Biochemist: A phenylalanine stands among small hydrophobic side chains on the strands of our target, an acyl-CoA thioester hydrolase from Thermoactinomycetaceae.

The target's sequence is MPLVTTLQVRFNECDALGHVNNAVYYTYMETARTELFRMLDPDLDINNWKLIVASTSCEYKAQASFAQWLRITTEIERIGNSSFTVLHRITDRDSGKLIAVGRAVLVHFDYREQRSRPLTPEMRRTLETLLTSAEE

The starting minibinder, of 78 residues, is MTAELVPDPRDRLLLIINDDRGALFAEFAPDDRRGVYFVDVQRVRTGEQRVFTVPQARDVHGMTADELADLVMEEVNQ

Structure prediction before any mutation:
């Protein structure tokens, strides 16, 4: 079952043509990932943070405009040894029209030692509850 | 040294390497016009970045994570 975040496009997020700036979609996806982080660490303890973003990407499918309500789903596309890939779909909340598809690779990371670490069994169990229906 | 290969859409590859100094992230991106992969390597601790190319004839998609890590570290250690 995917995580869902709903937000409304703000005036300062749009360019002179009234459309959401491409870079802003990364902020939307980061906002949506907070709910995943809350499942992994309910206290959101930034002083003991265990994840680093290694890569992000976004494919733009349609424009979004000021005051539009957006629905962002968050699922897990892949679980690796020390990393996992988060898949975001951004749709118009009211029509369901696909606006953008984004991905982020998150790495379990030891900030003291500056190294990647294997995902814990607890992390794997949580991530598995959010796997997409596509596997293998 | 350990390495983890992360497949990515659009023929990109991400490689997560731990060496004796910590983690590096290496991203391979094809440039068909030039017949190469651009390789962008970042030392996570320092943010130091190296960019180099690998000919597409090297068939990086057929290499193991360890082989790719050796290739990257050979360049980084120059």
């Amino acid at each position: 079952m995917p995580l869902v975040t709903t937000l409304q496009v703000r005036f300062n997020e749009c360019d002179a043509l009234g459309h959401v700036n491409n870079a802003v979609y990364y902020t939307y996806m980061e906002t949506a990932r907070t709910e995943l982080f809350r499942m992994l660490d309910p206290d959101l303890d930034i002083n003991n943070w265990k994840l680093i973003v290694a890569s992000t990407s976004c494919e733009y499918k349609a424009q979004a405009s000021f005051a539009q309500w957006l629905r962002i789903t968050t699922e897990i596309e892949r679980i690796g040894n020390s990393s996992f890939t988060v898949l975001h779909r951004i749709t118009d909340r009211d029509s369901g029209k696909l606006i953008a598809v984004g991905r982020a690779v998150l790495v379990h990371f030891d900030y003291r030692e500056q190294r990647s670490r294997p995902l814990t069994p607890e992390m794997r169990r949580t991530l598995e509850t959010l796997l997409t229906s596509a596997e293998e | 040294m350990t390495a983890e290969l992360v497949p990515d859409p659009r023929d990109r590859l991400l490689l997560i390497i731990n060496d004796d100094r910590g983690a590096l992230f290496a991203e391979f991106a094809p440039d068909d016009r030039r017949g190469v992969y651009f390789v962008d390597v970042q030392r996570v601790r320092t943010g130091e970045q190296r960019v180099f190319t690998v000919p597409q004839a090297r068939d990086v998609h057929g290499m193991t994570a360890d082989e790719l890590a050796d290739l990257v570290m050979e360049e980084v250690n120059q």

How does the binder meet that surface?

Structural biologist: That phenylalanine is the target's F109. The binder lays its first three strands and nearby loops across it and the target's I52, A54, V105 and V107, with polar contacts around the edges. Every structure and outcome here is computed, with no experiment behind it. Each trial makes swaps in the parent, meaning the best binder so far.

Biochemist: Is the G62R variant a weaker or stronger partner for the target?

Structural biologist: Apparently neither, in the prediction. This binder loop makes no lasting contact with the target as glycine or arginine, so the new charge has no evident partner. The parent stays.

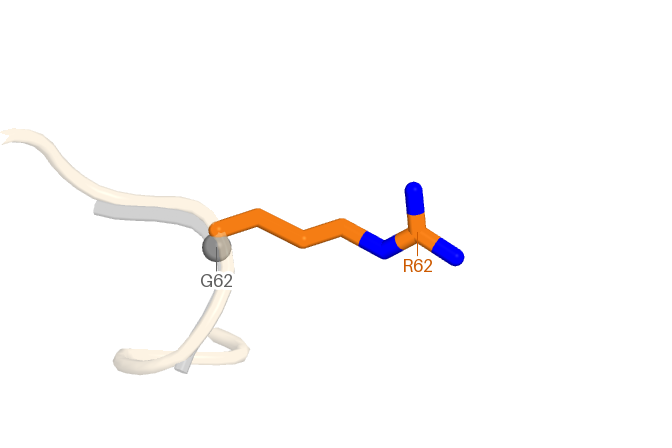
Binder swap G62R, with no target residue near enough to draw; close-ups show old side chains in gray, new ones in orange and target residues in blue. Dashes in these pictures mark polar contacts in a single prediction; the text goes by what most predictions agree on, which may be fewer bonds.

Biochemist: What is the verdict on E27A: tighter, looser or the same?

Structural biologist: Tighter, as modelled, and it becomes the parent. The glutamate on the binder's third strand only grazes target S55, and alanine gives up even that, while binder N18 stops packing against target S116. The contacts don't explain the gain, though removing a poorly partnered charge may help.

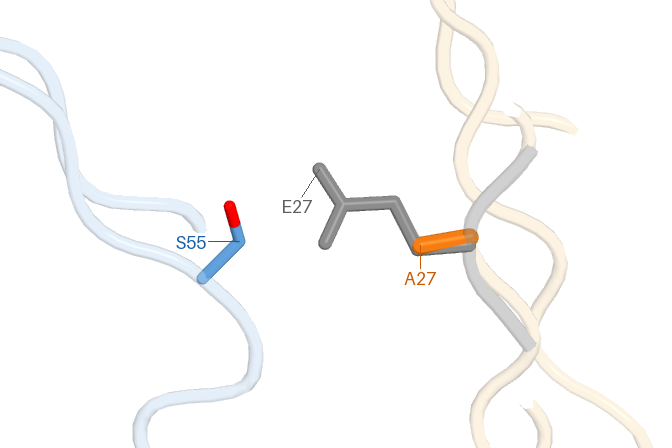
Binder swap E27A beside target S55.

Biochemist: How would you characterise the effect of R10H?

Structural biologist: Neutral: predicted binding is about the same, so the parent stays. The loop arginine forms a salt bridge with target E59, and histidine hydrogen-bonds to that same glutamate. Either polar partner seems to serve.

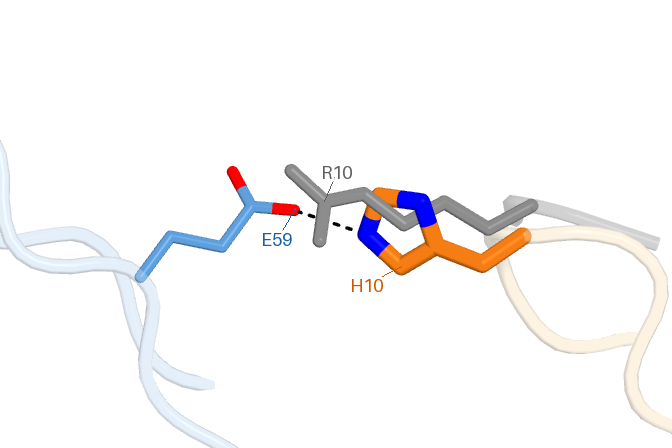
Binder swap R10H beside target E59.

Biochemist: Does R10I together with R45Y weaken the interaction?

Structural biologist: Yes, it is predicted to weaken greatly, and both are dropped. In the parent, R10 pairs with target E59, while R45 hydrogen-bonds to the backbone of target E113 and rests against Q114. The variant has no reliable placement on the target. Isoleucine cannot pair with a carboxylate, but either swap could be responsible.

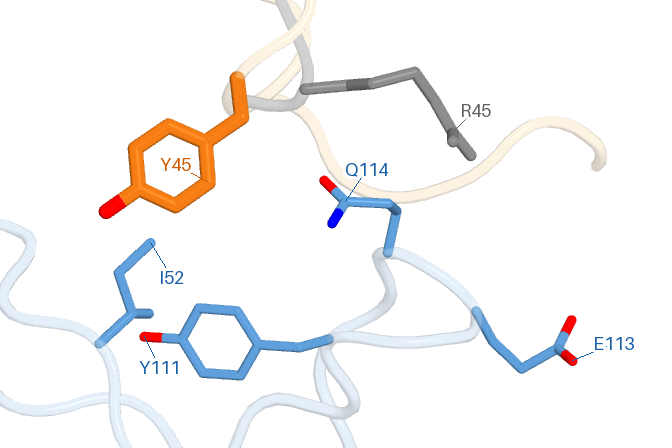
Binder swap R45Y among target I52, Y111, E113 and Q114.

Biochemist: Would D8L bind more weakly than the parent, or more strongly?

Structural biologist: More strongly, the model suggests, so it carries forward. The aspartate on the first strand has no stable contact, whereas leucine packs against target S55, and binder A23 gains contact with target R115. A nonpolar side chain probably suits this spot because it covers surface without the cost of stripping water from a charge.

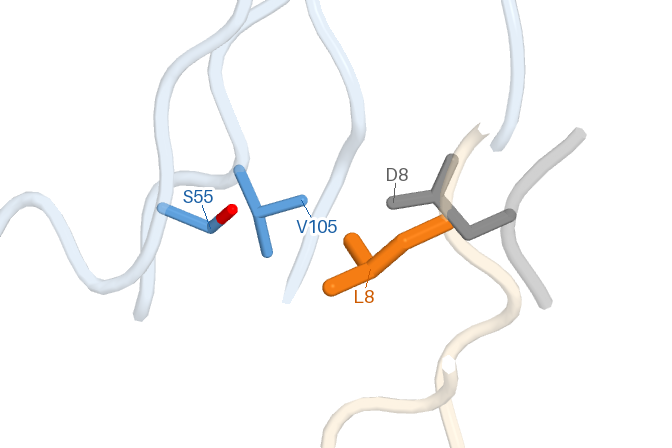
Binder swap D8L near target S55 and V105.

Biochemist: Will D19Y let the binder engage the target more strongly?

Structural biologist: No, less strongly in the prediction, and it is set aside. This loop position keeps its backbone hydrogen bond to target R115. Binder R45 gains a backbone hydrogen bond to target Q114, but binder A23 loses its packing on R115. The ring may unsettle the loop, or the negative charge may be missed near that arginine.

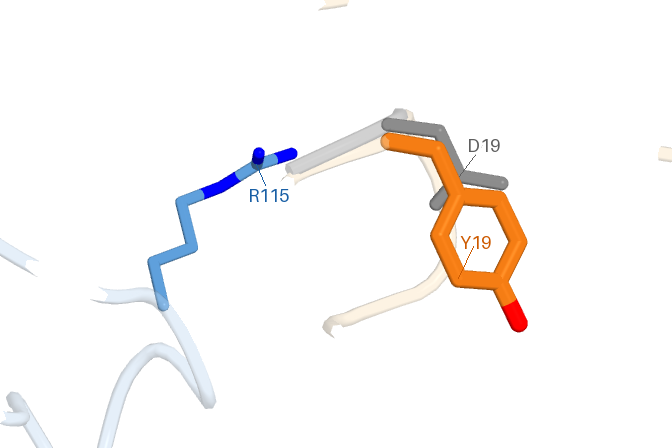
Binder swap D19Y beside target R115.

Biochemist: Does F25Y make a weaker or stronger partner?

Structural biologist: Far weaker, it appears from the model, so the phenylalanine stays. From the third strand, F25 sits against target I52, A54 and V107. Tyrosine adds only a hydroxyl, yet no dependable complex emerges. I infer that this hydrophobic patch lacks either room or a hydrogen-bond partner for it.

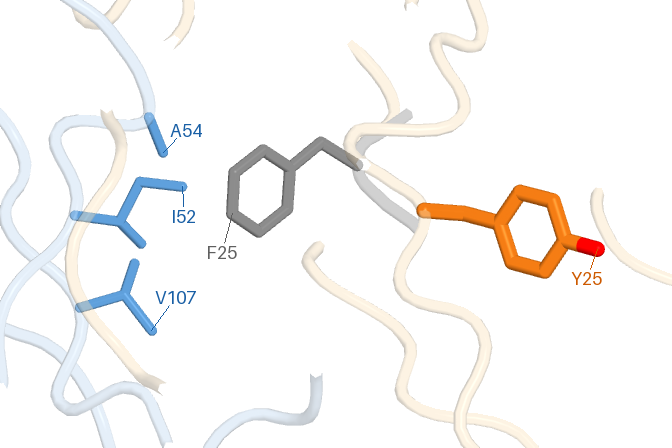
Binder swap F25Y, laid onto the parent's pose, with target I52, A54 and V107.

Biochemist: And V6Q with V44R: tighter, looser or the same?

Structural biologist: Much looser, by prediction, and neither is kept. On the first strand, Q6 retains the valine's packing on target R78 and V105 and adds hydrogen bonds to target S83 and T85. In its loop, R44 still touches target F109, and binder E4 gains a hydrogen bond to the backbone of target S83. Those contacts don't account for the loss. Polar groups against hydrophobic surface may be costly, but the two swaps can't be separated.

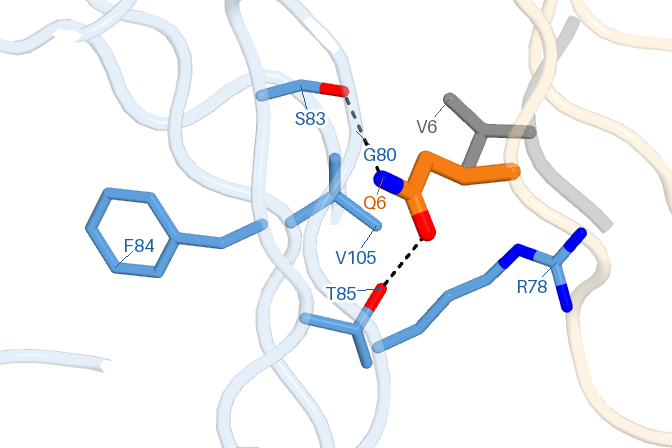
Binder swap V6Q near target R78, S83, T85 and V105.

Biochemist: What effect does D19W have?

Structural biologist: An unfavourable one: modelled binding suffers, and the parent stays. As with tyrosine, the backbone hydrogen bond to target R115 survives while binder A23 loses its packing there. Both aromatics fare alike, suggesting that this loop prefers something small or acidic.

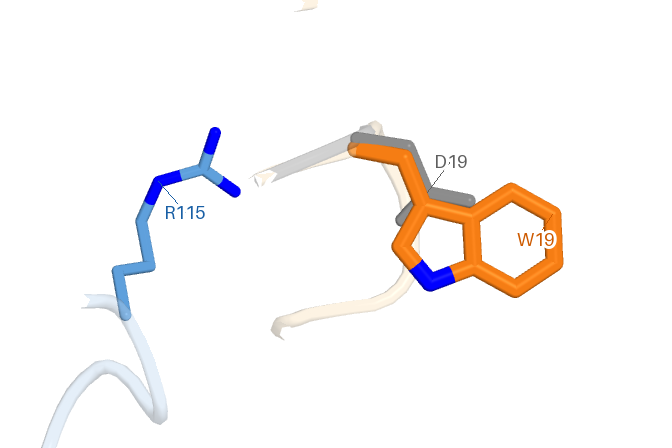
Binder swap D19W beside target R115.

Biochemist: Does D20T weaken the interaction?

Structural biologist: No, it is essentially unaffected in the prediction, and the swap isn't adopted. Aspartate and threonine both just brush target R115, so this loop charge seems to contribute little.

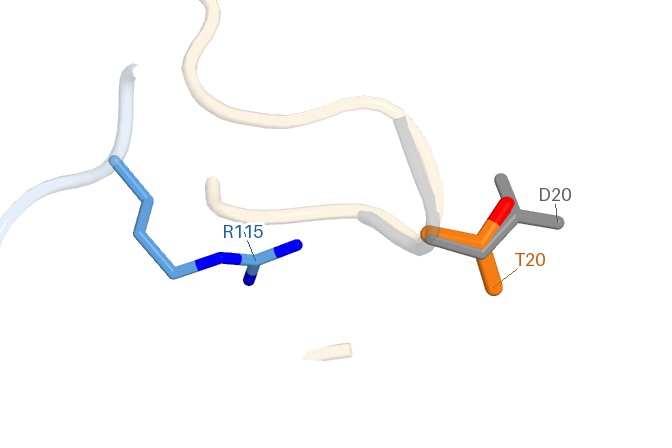
Binder swap D20T beside target R115.

Biochemist: Would E4S with V6Q bind more weakly or more strongly?

Structural biologist: Far more weakly, the model suggests, so both are discarded. The parent's E4, on the first strand, forms a salt bridge with target R78 and hydrogen-bonds to the backbone of target N81 and S82 and to the S82 and S83 side chains. V6 packs on target R78 and V105. The variant finds no convincing position. Serine is probably too short for that network, but V6Q may share the blame.

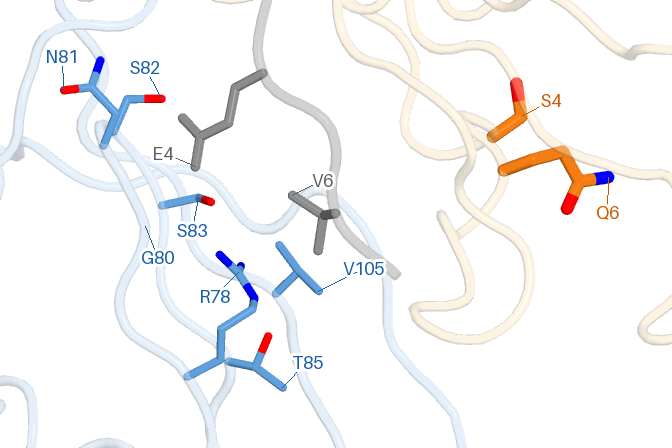
Binder swaps E4S and V6Q, laid onto the parent's pose, near target R78, N81, S82, S83 and V105.

Biochemist: Will E4A let the binder engage more strongly?

Structural biologist: No, predicted binding falls sharply, and the parent stays. Alanine can make neither the salt bridge nor the side-chain hydrogen bonds, and the complex cannot be modelled with confidence. This single swap points to the glutamate as an anchor at the target's loop from G80 to S82.

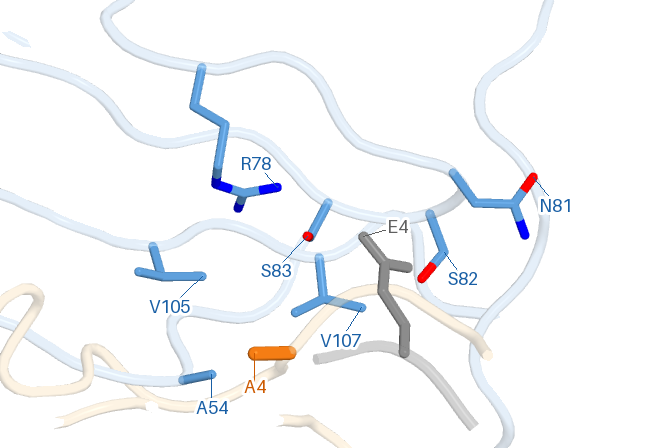
Binder swap E4A, laid onto the parent's pose, near target R78, N81, S82 and S83.

Biochemist: Is the E4K variant a weaker or stronger partner?

Structural biologist: Much weaker, as computed, again with no trustworthy placement, so E4 stays. Lysine has the length, but it cannot accept hydrogen bonds from the target's backbone and would bring positive charge near target R78. With serine and alanine, that suggests the site needs a carboxylate with enough reach.

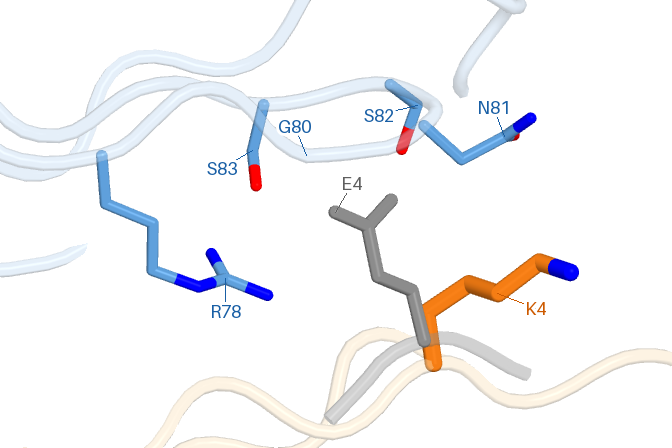
Binder swap E4K near target R78, G80, N81, S82 and S83.

Biochemist: What is the verdict on P9G with A27Q?

Structural biologist: About the same predicted binding, and the parent stays. Glycine loses the first-strand proline's packing on target R103, while glutamine lightly touches target A54 and S55. Either both changes matter little or they offset each other.

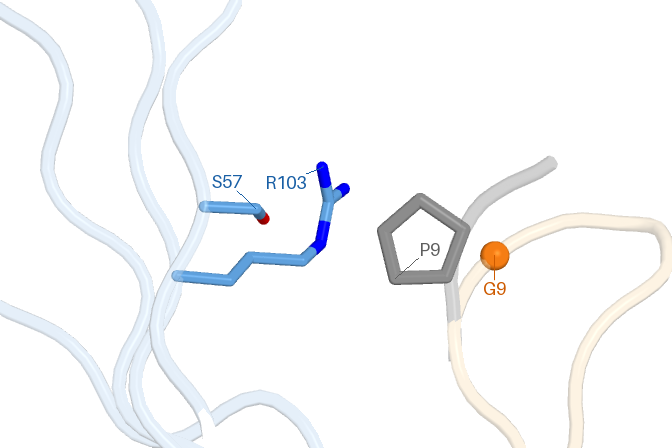
Binder swap P9G near target S57 and R103.

Biochemist: How would you characterise R21F?

Structural biologist: Neutral in the model, and not kept. Both side chains only skim target R115 from the loop, so the ring finds little to cover. Binder F25 loses contact with target I52, without evident cost.

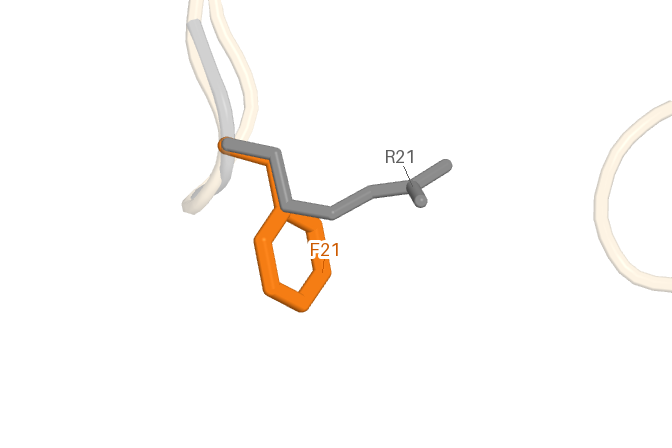
Binder swap R21F, with no target residue near enough to draw.

Biochemist: Does L14V with Q49R weaken the interaction?

Structural biologist: No, it is predicted to tighten, and the pair enters the parent. On the second strand, L14 packs against target V105. The shorter valine only grazes target A54 and S55, and binder L8 now reaches V105. Position 49, on the fifth strand, has no lasting contact before or after. Repacking around V105 is a plausible cause, but neither swap is tested alone.

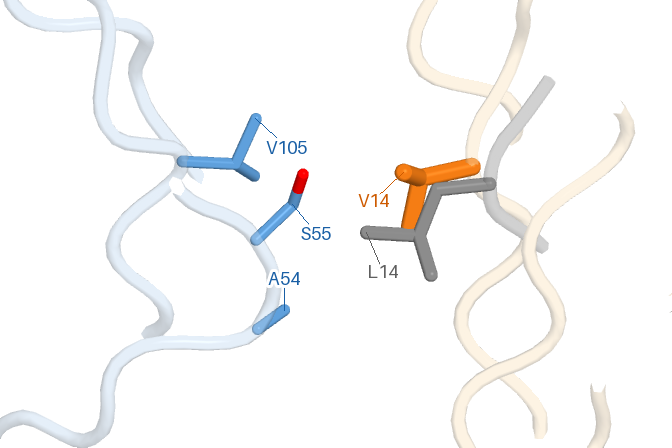
Binder swap L14V near target A54, S55 and V105.

Biochemist: Would E74R bind more weakly or more strongly?

Structural biologist: Probably neither; the predictions are roughly equal, and the parent stays. This position on the binder's helix has no regular contact with the target, whichever charge it carries.

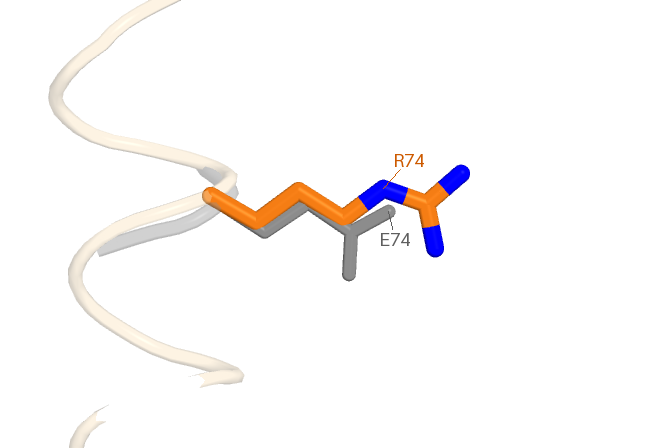
Binder swap E74R, with no target residue near enough to draw.

Biochemist: Will I16Y with A23S let the binder engage more strongly?

Structural biologist: No, far less strongly by prediction, and both are dropped. The parent's I16, on the second strand, rests on target V107. A23, on the third, fits against target F109 and R115 and shares a backbone hydrogen bond with Q114. The variant has no credible docked arrangement. Tyrosine may crowd the interface, or serine may bury an unpaired hydroxyl; this trial can't say which.

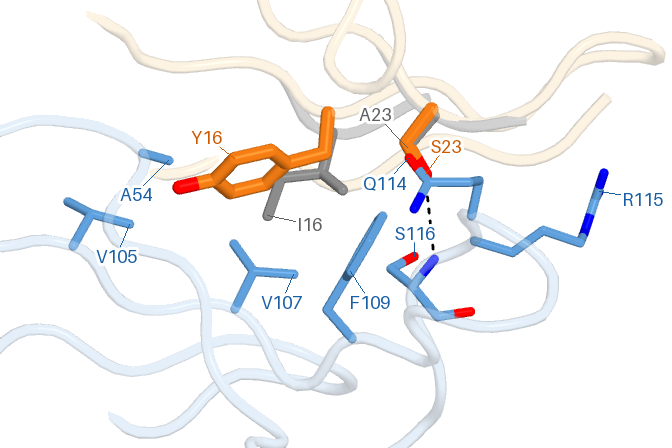
Binder swaps I16Y and A23S near target V107, F109, Q114 and R115.

Biochemist: Does A23Q with R45W make a weaker or stronger partner?

Structural biologist: Far weaker, it appears from the model, so neither is kept. Q23 retains contact with target F109 and the backbone bond to Q114, but trades R115 for packing and a hydrogen bond with S116. W45 adds target Y111 to the arginine's contact with Q114, and binder V44 reaches target I52. Across the interface, however, binder E4 loses packing on target S82, and binder L8 on V105. The added bulk may tilt the binder, though neither swap is isolated.

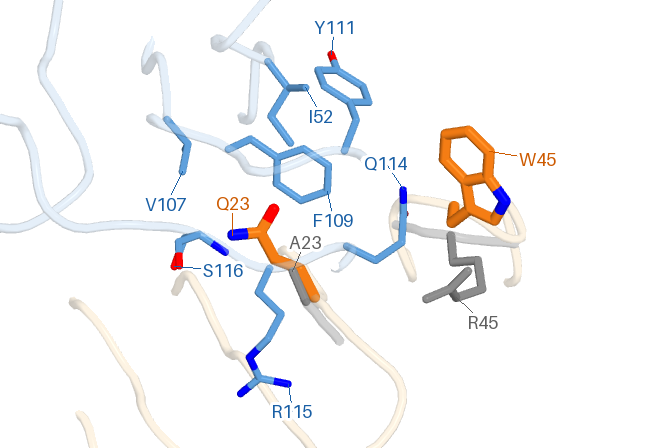
Binder swaps A23Q and R45W near target F109, Y111, Q114, R115 and S116.

Biochemist: Which design comes out best overall?

Structural biologist: The one carrying E27A, D8L, L14V and Q49R. Its modelled interface is confident, and it is predicted to bind far better than the start.

Its sequence is MTAELVPLPRDRLVLIINDDRGALFAAFAPDDRRGVYFVDVQRVRTGERRVFTVPQARDVHGMTADELADLVMEEVNQ

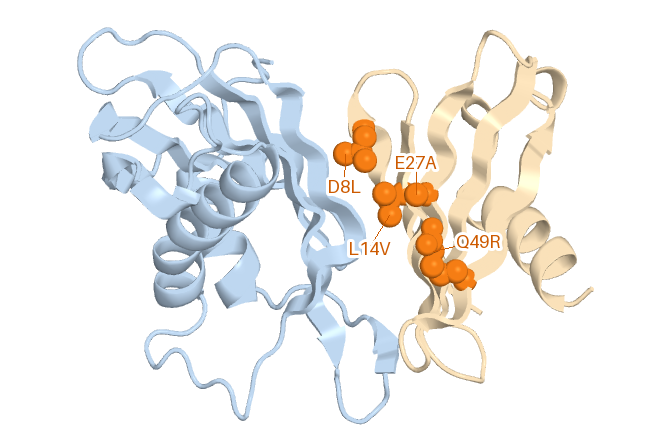
The whole final complex, with the target pale blue, the binder pale orange and side chains that differ from the start as orange spheres.

Biochemist: So what does this target want from a binder?

Structural biologist: The predictions favor a glutamate at binder position 4, hydrogen-bonding to target N81, S82 and S83, and a phenylalanine at 25 over target I52, A54 and V107. Around these they favor nonpolar packing: binder V6 and L8 on target V105, I16 on V107, and A23 and V44 on F109. Apart from position 8, that evidence comes from paired swaps. At the edges, they favor arginine or histidine at 10 facing target E59, and aspartate over an aromatic at 19, while binder N18 and the A23 backbone hydrogen-bond to target S116 and Q114.

They disfavor shortening E4 or reversing its charge, adding a hydroxyl to F25, and leaving poorly partnered acids at 8 and 27. More tentatively, they argue against bulky or polar replacements in the hydrophobic centre, even when those bring new hydrogen bonds.